Biochemist: A phenylalanine on a helix of the target, ribosome maturation factor RimP from unclassified Candidatus Omnitrophota, lies against our minibinder. How does the rest fit?

Target: MLIEDSKKNKIREKIEGFLKSEGLSLVEFKLFLKGNSFTVRVIADYPKGGITINDCARLNKLIFSYLDEEKILGDDFVVEVLSPGIDRKLATKEDFLRVKNKIVALWLNTPVKGKQYWEGRLMDIEEKNLFIKDKIQLLKIPLDNIKFAKQKLEV

Starting binder: MEERVLTVDEALELIRRRIEEAKRRGATRVRIRIISYDPDGGPYLEVLTVPLDPKKEVRLYYNHVARRRPGKPPKLRGVEIEADRERER

The predicted pose of the binder on its target:
Amino acid sequence: MLIEDSKKNKIREKIEGFLKSEGLSLVEFKLFLKGNSFTVRVIADYPKGGITINDCARLNKLIFSYLDEEKILGDDFVVEVLSPGIDRKLATKEDFLRVKNKIVALWLNTPVKGKQYWEGRLMDIEEKNLFIKDKIQLLKIPLDNIKFAKQKLEV
Amino acid sequence: MEERVLTVDEALELIRRRIEEAKRRGATRVRIRIISYDPDGGPYLEVLTVPLDPKKEVRLYYNHVARRRPGKPPKLRGVEIEADRERER
Repeated sequence: MLIEDSKKNKIREKIEGFLKSEGLSLVEFKLFLKGNSFTVRVIADYPKGGITINDCARLNKLIFSYLDEEKILGDDFVVEVLSPGIDRKLATKEDFLRVKNKIVALWLNTPVKGKQYWEGRLMDIEEKNLFIKDKIQLLKIPLDNIKFAKQKLEV
Repeated sequence: MEERVLTVDEALELIRRRIEEAKRRGATRVRIRIISYDPDGGPYLEVLTVPLDPKKEVRLYYNHVARRRPGKPPKLRGVEIEADRERER
């Protein structure tokens, strides 16, 4: 059942190479057994967002070909390439950088200016704080006060 | 008129808006037509019927899947839609 750490790291490193060659960043990588098949799951996006369906398909083909040609996971495996999703929680600085100058929704652990929920345009990201603009006011929100965050798309 | 390729997130947001409009009309389901791509075989059409439950939040993400099975050609598909009840707390 368990996959050797060295094999997992080898696969991750190769995938990171494919991402770099395509200008993409790795958001999340998992390798696990699901039933009788290994599943390689890759969540990827550009550093500033905007991954397309064609990007996902191209990346999947690169990963699939590598695994199949090298016989790394045998002949019974699944490759999944995902976008981060429109409901994915924003947790890391990199997550927020992808949505800079976009509308975000923030749920806070403790109130800021009397509210635990804020929507606003993400104006800037610092090491410890976000700056969002709610209509006419700029709010400084500590990253460690954010319970849950996501993008609100303006399509 | 300018043509542009939608990002995955932009496409998913349009799908979400279609779902929300259908909910406002009282619909109990919505059909979504999706062009999926097989790297070797080209595009094909999928039609998804998404049930609408006012108690569930619909989670939207794109998942491009390729499968290797012994003695079978690769199979590809994209777009997964999931209903989620995480708001029960």

Structural biologist: All structures and effects on binding here are computed, not measured. That phenylalanine is F64. The binder's third strand runs past it, pairing with the target's backbone at F77, V79, V81 and S83, while the binder's first helix covers the target's I86 and C-terminal tail.

Biochemist: What do E57D, A66Y and R68M do?

Structural biologist: They give a poorer predicted binder, with no reliable pose. In the reference, our best design so far, A66 and R68 both contact the target's F64, and R68 forms a salt bridge with its D68. Crowding and lost charge are plausible causes, but neither is isolated.

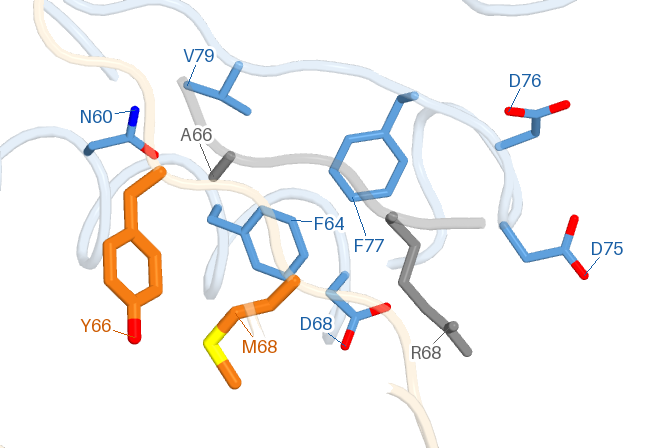
R68M and A66Y overlaid on the reference pose near target F64 and D68, with old side chains gray, new ones orange and target residues blue. Only one of the repeated predictions is pictured each time, with dashes for its possible hydrogen bonds; the text counts only contacts that most of the models share.

Biochemist: And E80F in the binder?

Structural biologist: It is expected to enhance affinity and becomes the reference. Neither side chain steadily touches the target, and the binder's helix merely trades contacts around the target's I86 and tail, so the effect may be indirect.

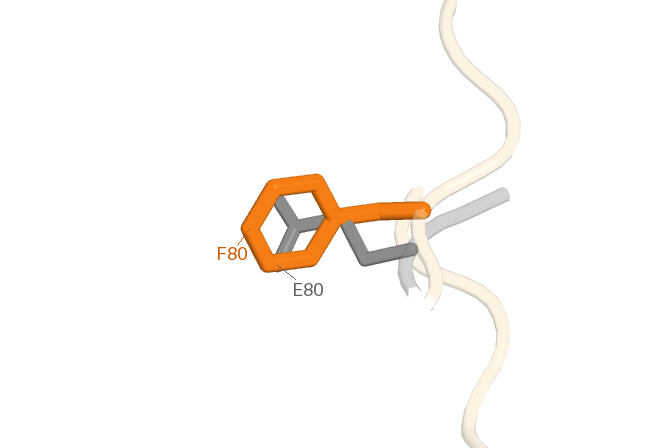
E80F, with no target residue close enough to draw.

Biochemist: How about L12F, A66M and P74M?

Structural biologist: This design is a poorer predicted binder, and its placement is uncertain. L12 rested on the target's I86, and A66 and P74 on its F64. All three replacements are larger and may not fit.

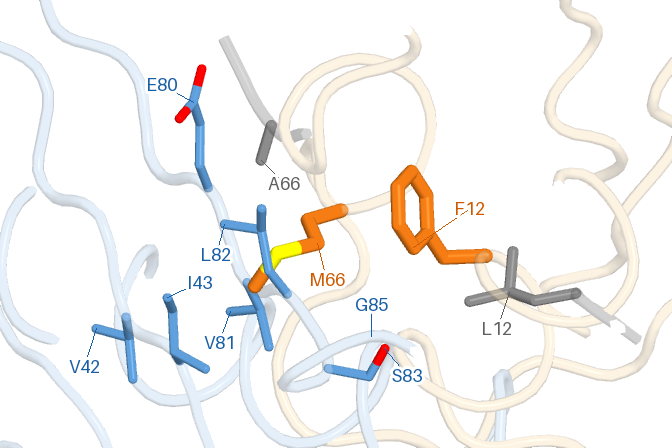
A66M and L12F overlaid on the reference pose, with target V81, L82, S83 and G85.

Biochemist: What about Y62W alone?

Structural biologist: It is expected to reduce affinity. Tryptophan keeps tyrosine's contacts with the target's I53 and C56, but the binder's R16 loses its salt bridge to target D87. The larger ring may shift the fit.

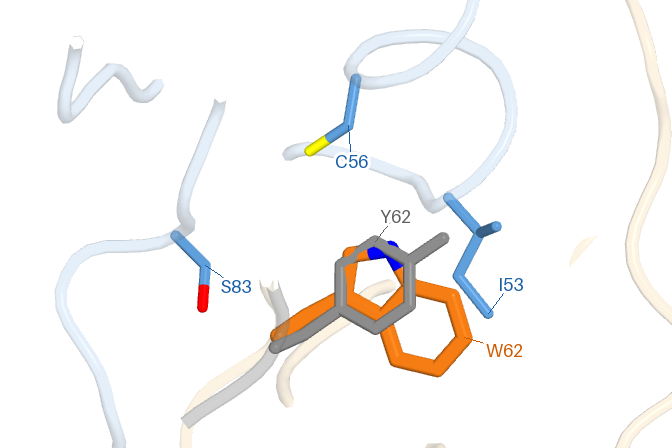
Y62W beside target I53, C56 and S83.

Biochemist: Take L12V, E13Y and R69Y.

Structural biologist: Together they make a far poorer predicted binder, without a dependable pose. L12 and E13 both lay against the target's I86, while R69 only grazed its D75. Disturbing the helix face could explain it.

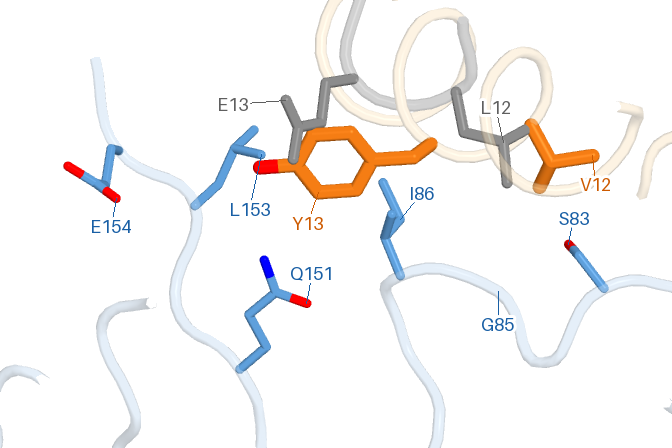
E13Y and L12V overlaid on the reference pose near target I86 and L153.

Biochemist: How does H64Y fare?

Structural biologist: It is a poorer predicted binder. Tyrosine still sits on the target's C56, A57 and N60, but histidine's side-chain hydrogen bond to N60 goes, as does the binder's R16 bridge to D87. Tyrosine may be too bulky here.

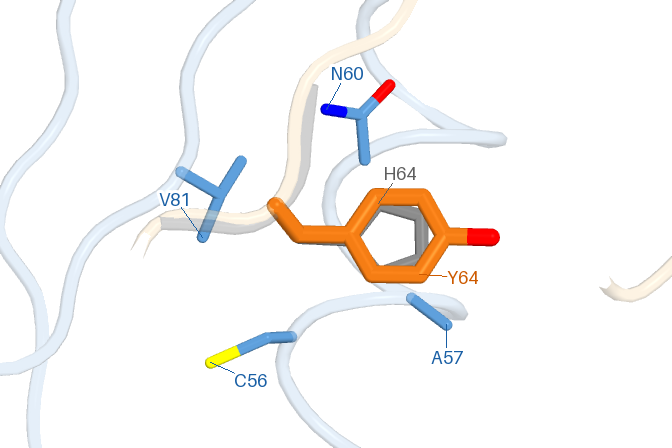
H64Y among target C56, A57, N60 and V81.

Biochemist: And R59L?

Structural biologist: That change is expected to reduce affinity sharply, and no trustworthy pose emerges. R59 only brushed the target's D87. A greasy side chain may suit that acidic neighbor badly, though so faint a contact hardly explains the drop.

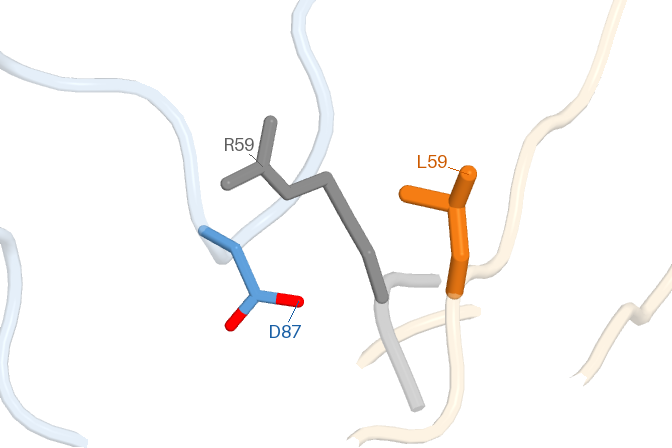
R59L overlaid on the reference pose beside target D87.

Biochemist: What happens with R16W, Y62V and H64Q?

Structural biologist: We get a poorer predicted binder. W16 spreads over the target's I86, L153 and V155 but cannot form arginine's salt bridge with D87. V62 loses contact with target C56, and Q64 loses the side-chain bond to N60. Their effects can't be separated.

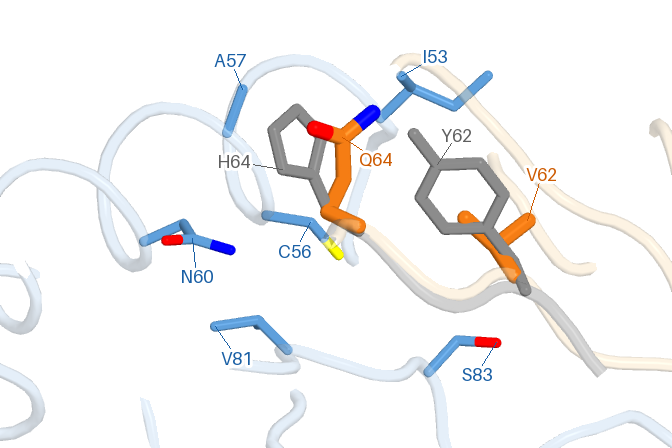
H64Q and Y62V with target I53, C56, A57 and N60.

Biochemist: Consider L6K, D9S and R59T.

Structural biologist: These are expected to enhance affinity, and they join the reference. S9 removes a negative charge near the target's D45, plausibly easing repulsion. Small, polar T59 settles against its D87, so arginine is not required there. K6, like leucine, just skims target T52. The binder's E13 also gains a salt bridge with target K102.

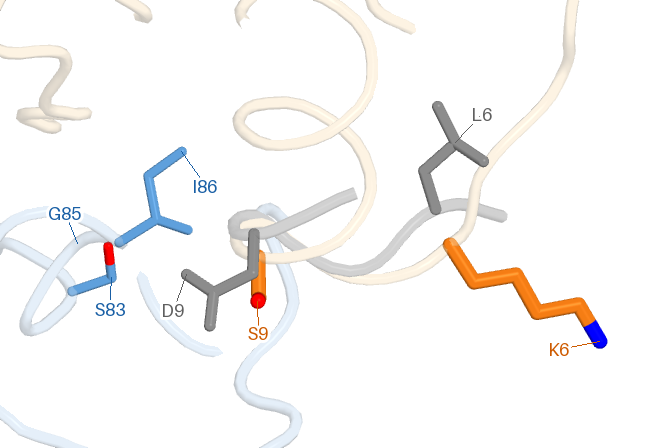
D9S and L6K, with target S83, G85 and I86.

Biochemist: What of I35P, N63I and E82I?

Structural biologist: The result is a better predicted binder, so all three are kept. I63 meets the target's E80 and L82 as asparagine did, but its branched, nonpolar side chain may suit both the strand and that leucine better. P35 grazes target I53, I82 makes no steady contact, and the binder's Y37 now reaches target A57. No single change can take the credit.

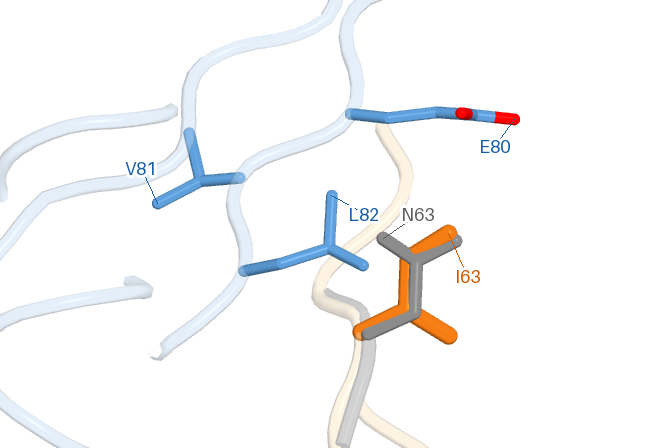
N63I beside target E80, V81 and L82.

Biochemist: Then L12K, R17H and R68E?

Structural biologist: They yield a far poorer predicted binder whose pose is unresolved. K12 puts a charge where leucine covered the target's G85 and I86, and E68 would face the like-charged target D68. Either could be costly, whereas R17 touched the tail only lightly.

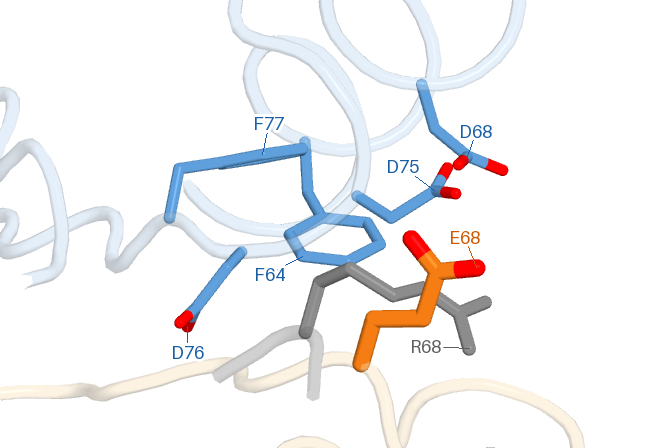
R68E with target F64, D68, D75 and F77.

Biochemist: How do V8L, V65N and R68S compare?

Structural biologist: They are expected to reduce affinity greatly. L8 keeps its backbone bond to the target's I51 but no longer packs against it. S68 bonds to the backbone of target D75 yet loses the salt bridge to D68, and position 65 stays peripheral. Keeping the backbone pairing is apparently not enough.

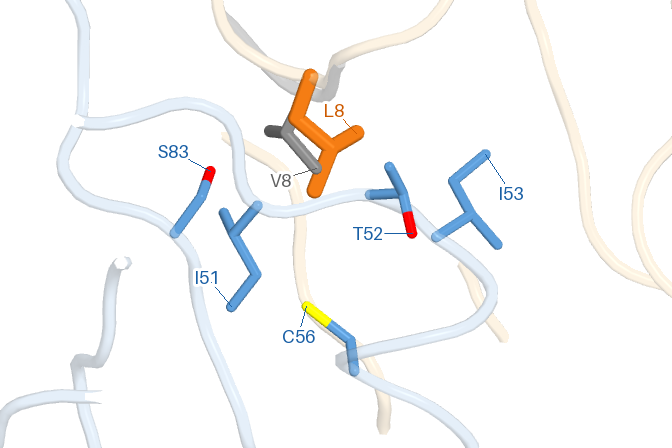
V8L near target I51, T52, I53 and S83.

Biochemist: And A66L by itself?

Structural biologist: It makes a poorer predicted binder. Leucine retains the target's F64 and the backbone bond to V79, but the binder's Y37 comes off target A57. I infer there is little spare room, consistent with the tyrosine and methionine designs.

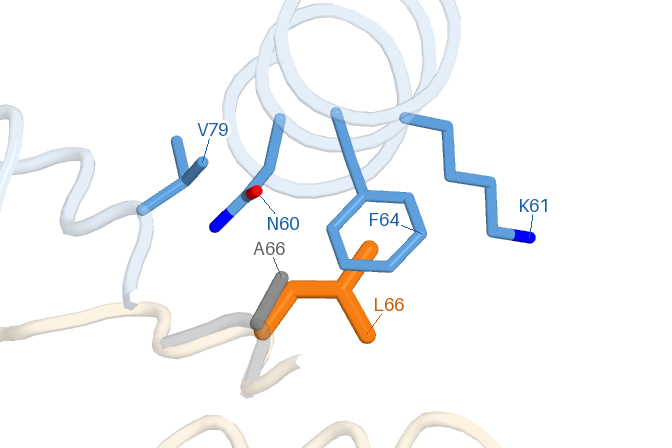
A66L with target N60, K61, F64 and V79.

Biochemist: What comes of T7Y, P35V and R68W?

Structural biologist: A far poorer predicted binder, with no credible pose. T7 lay against the target's G50, and P35 near its I53. W68 cannot pair with target D68 as arginine did. Every design replacing R68 has fared worse, though always alongside other changes.

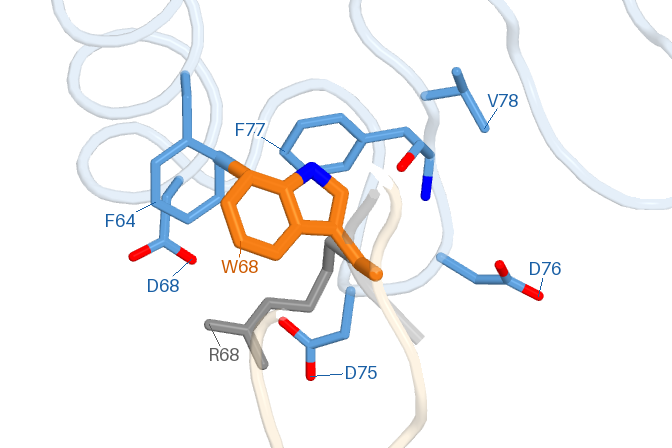
R68W with target F64, D68, D75 and F77.

Biochemist: Suppose we make L12I, E13D and R67S.

Structural biologist: That is expected to reduce affinity substantially. I12 scarcely reaches the target's I86. The shorter D13 loses the salt bridge to target K102 and the hydrogen bond to Q151, while S67 gives up arginine's links to target D76 and S37. Reach seems to matter.

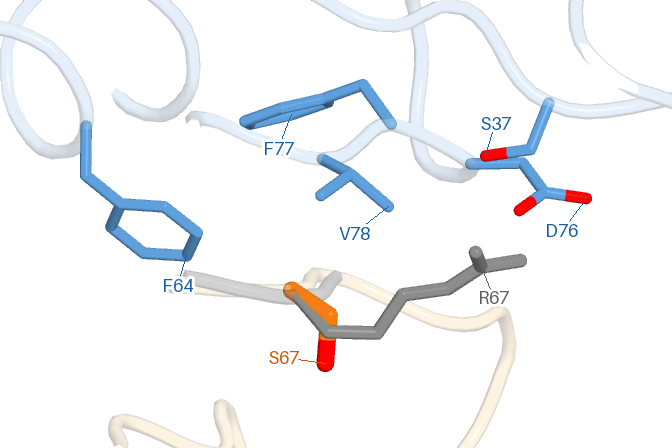
R67S with target S37, D76 and V78.

Biochemist: And V5E, P43I and H64Q?

Structural biologist: This is a better predicted binder and becomes the reference. I43 adds nonpolar contact with the target's I53, which the binder's Y37 now touches too. Q64 fits against target C56, A57, N60 and V81, and E5 makes no steady contact. H64Q also appeared in a poorer design, so its own contribution is unclear.

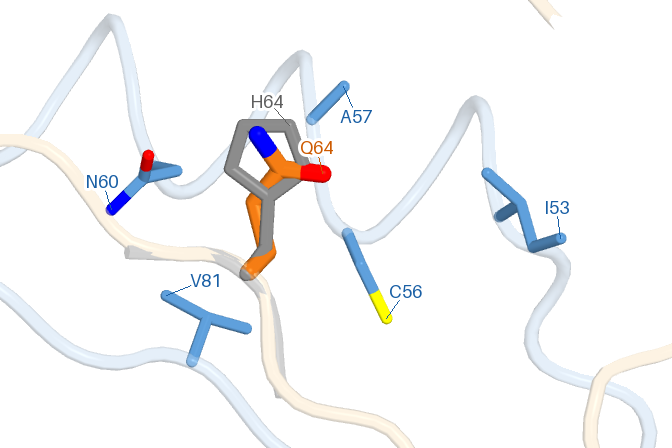
H64Q among target C56, A57, N60 and V81.

Biochemist: Which design comes out best overall?

Structural biologist: That one, a far better predicted binder than the start, with a confidently modelled interface. It carries V5E, L6K, D9S, I35P, P43I, R59T, N63I, H64Q, E80F and E82I.

Final binder: MEEREKTVSEALELIRRRIEEAKRRGATRVRIRIPSYDPDGGIYLEVLTVPLDPKKEVTLYYIQVARRRPGKPPKLRGVFIIADRERER

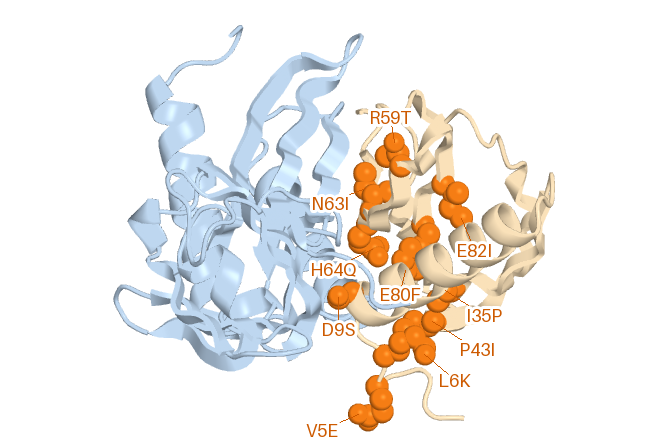
The final complex, target pale blue and binder pale orange, with side chains that differ from the start as orange spheres.

Biochemist: So what does this target want?

Structural biologist: The predictions favor a binder strand paired with the target's, carrying tyrosine at 62, nonpolar isoleucine at 63, a modest polar residue at 64 and small alanine at 66. They favor nonpolar cover for the target's I53, from the binder's V8, P35, Y37, I43, Y62 and F80, and for its I86, from L12. Long charged side chains complete the interface: binder E13, R16, R67 and R68 pair with target K102, D87, D76 and D68, respectively. The predictions argue against extra bulk at binder positions 62, 64 and 66, leucine at 59 and, less directly, replacing L12, breaking those salt bridges or placing acids near the target's own.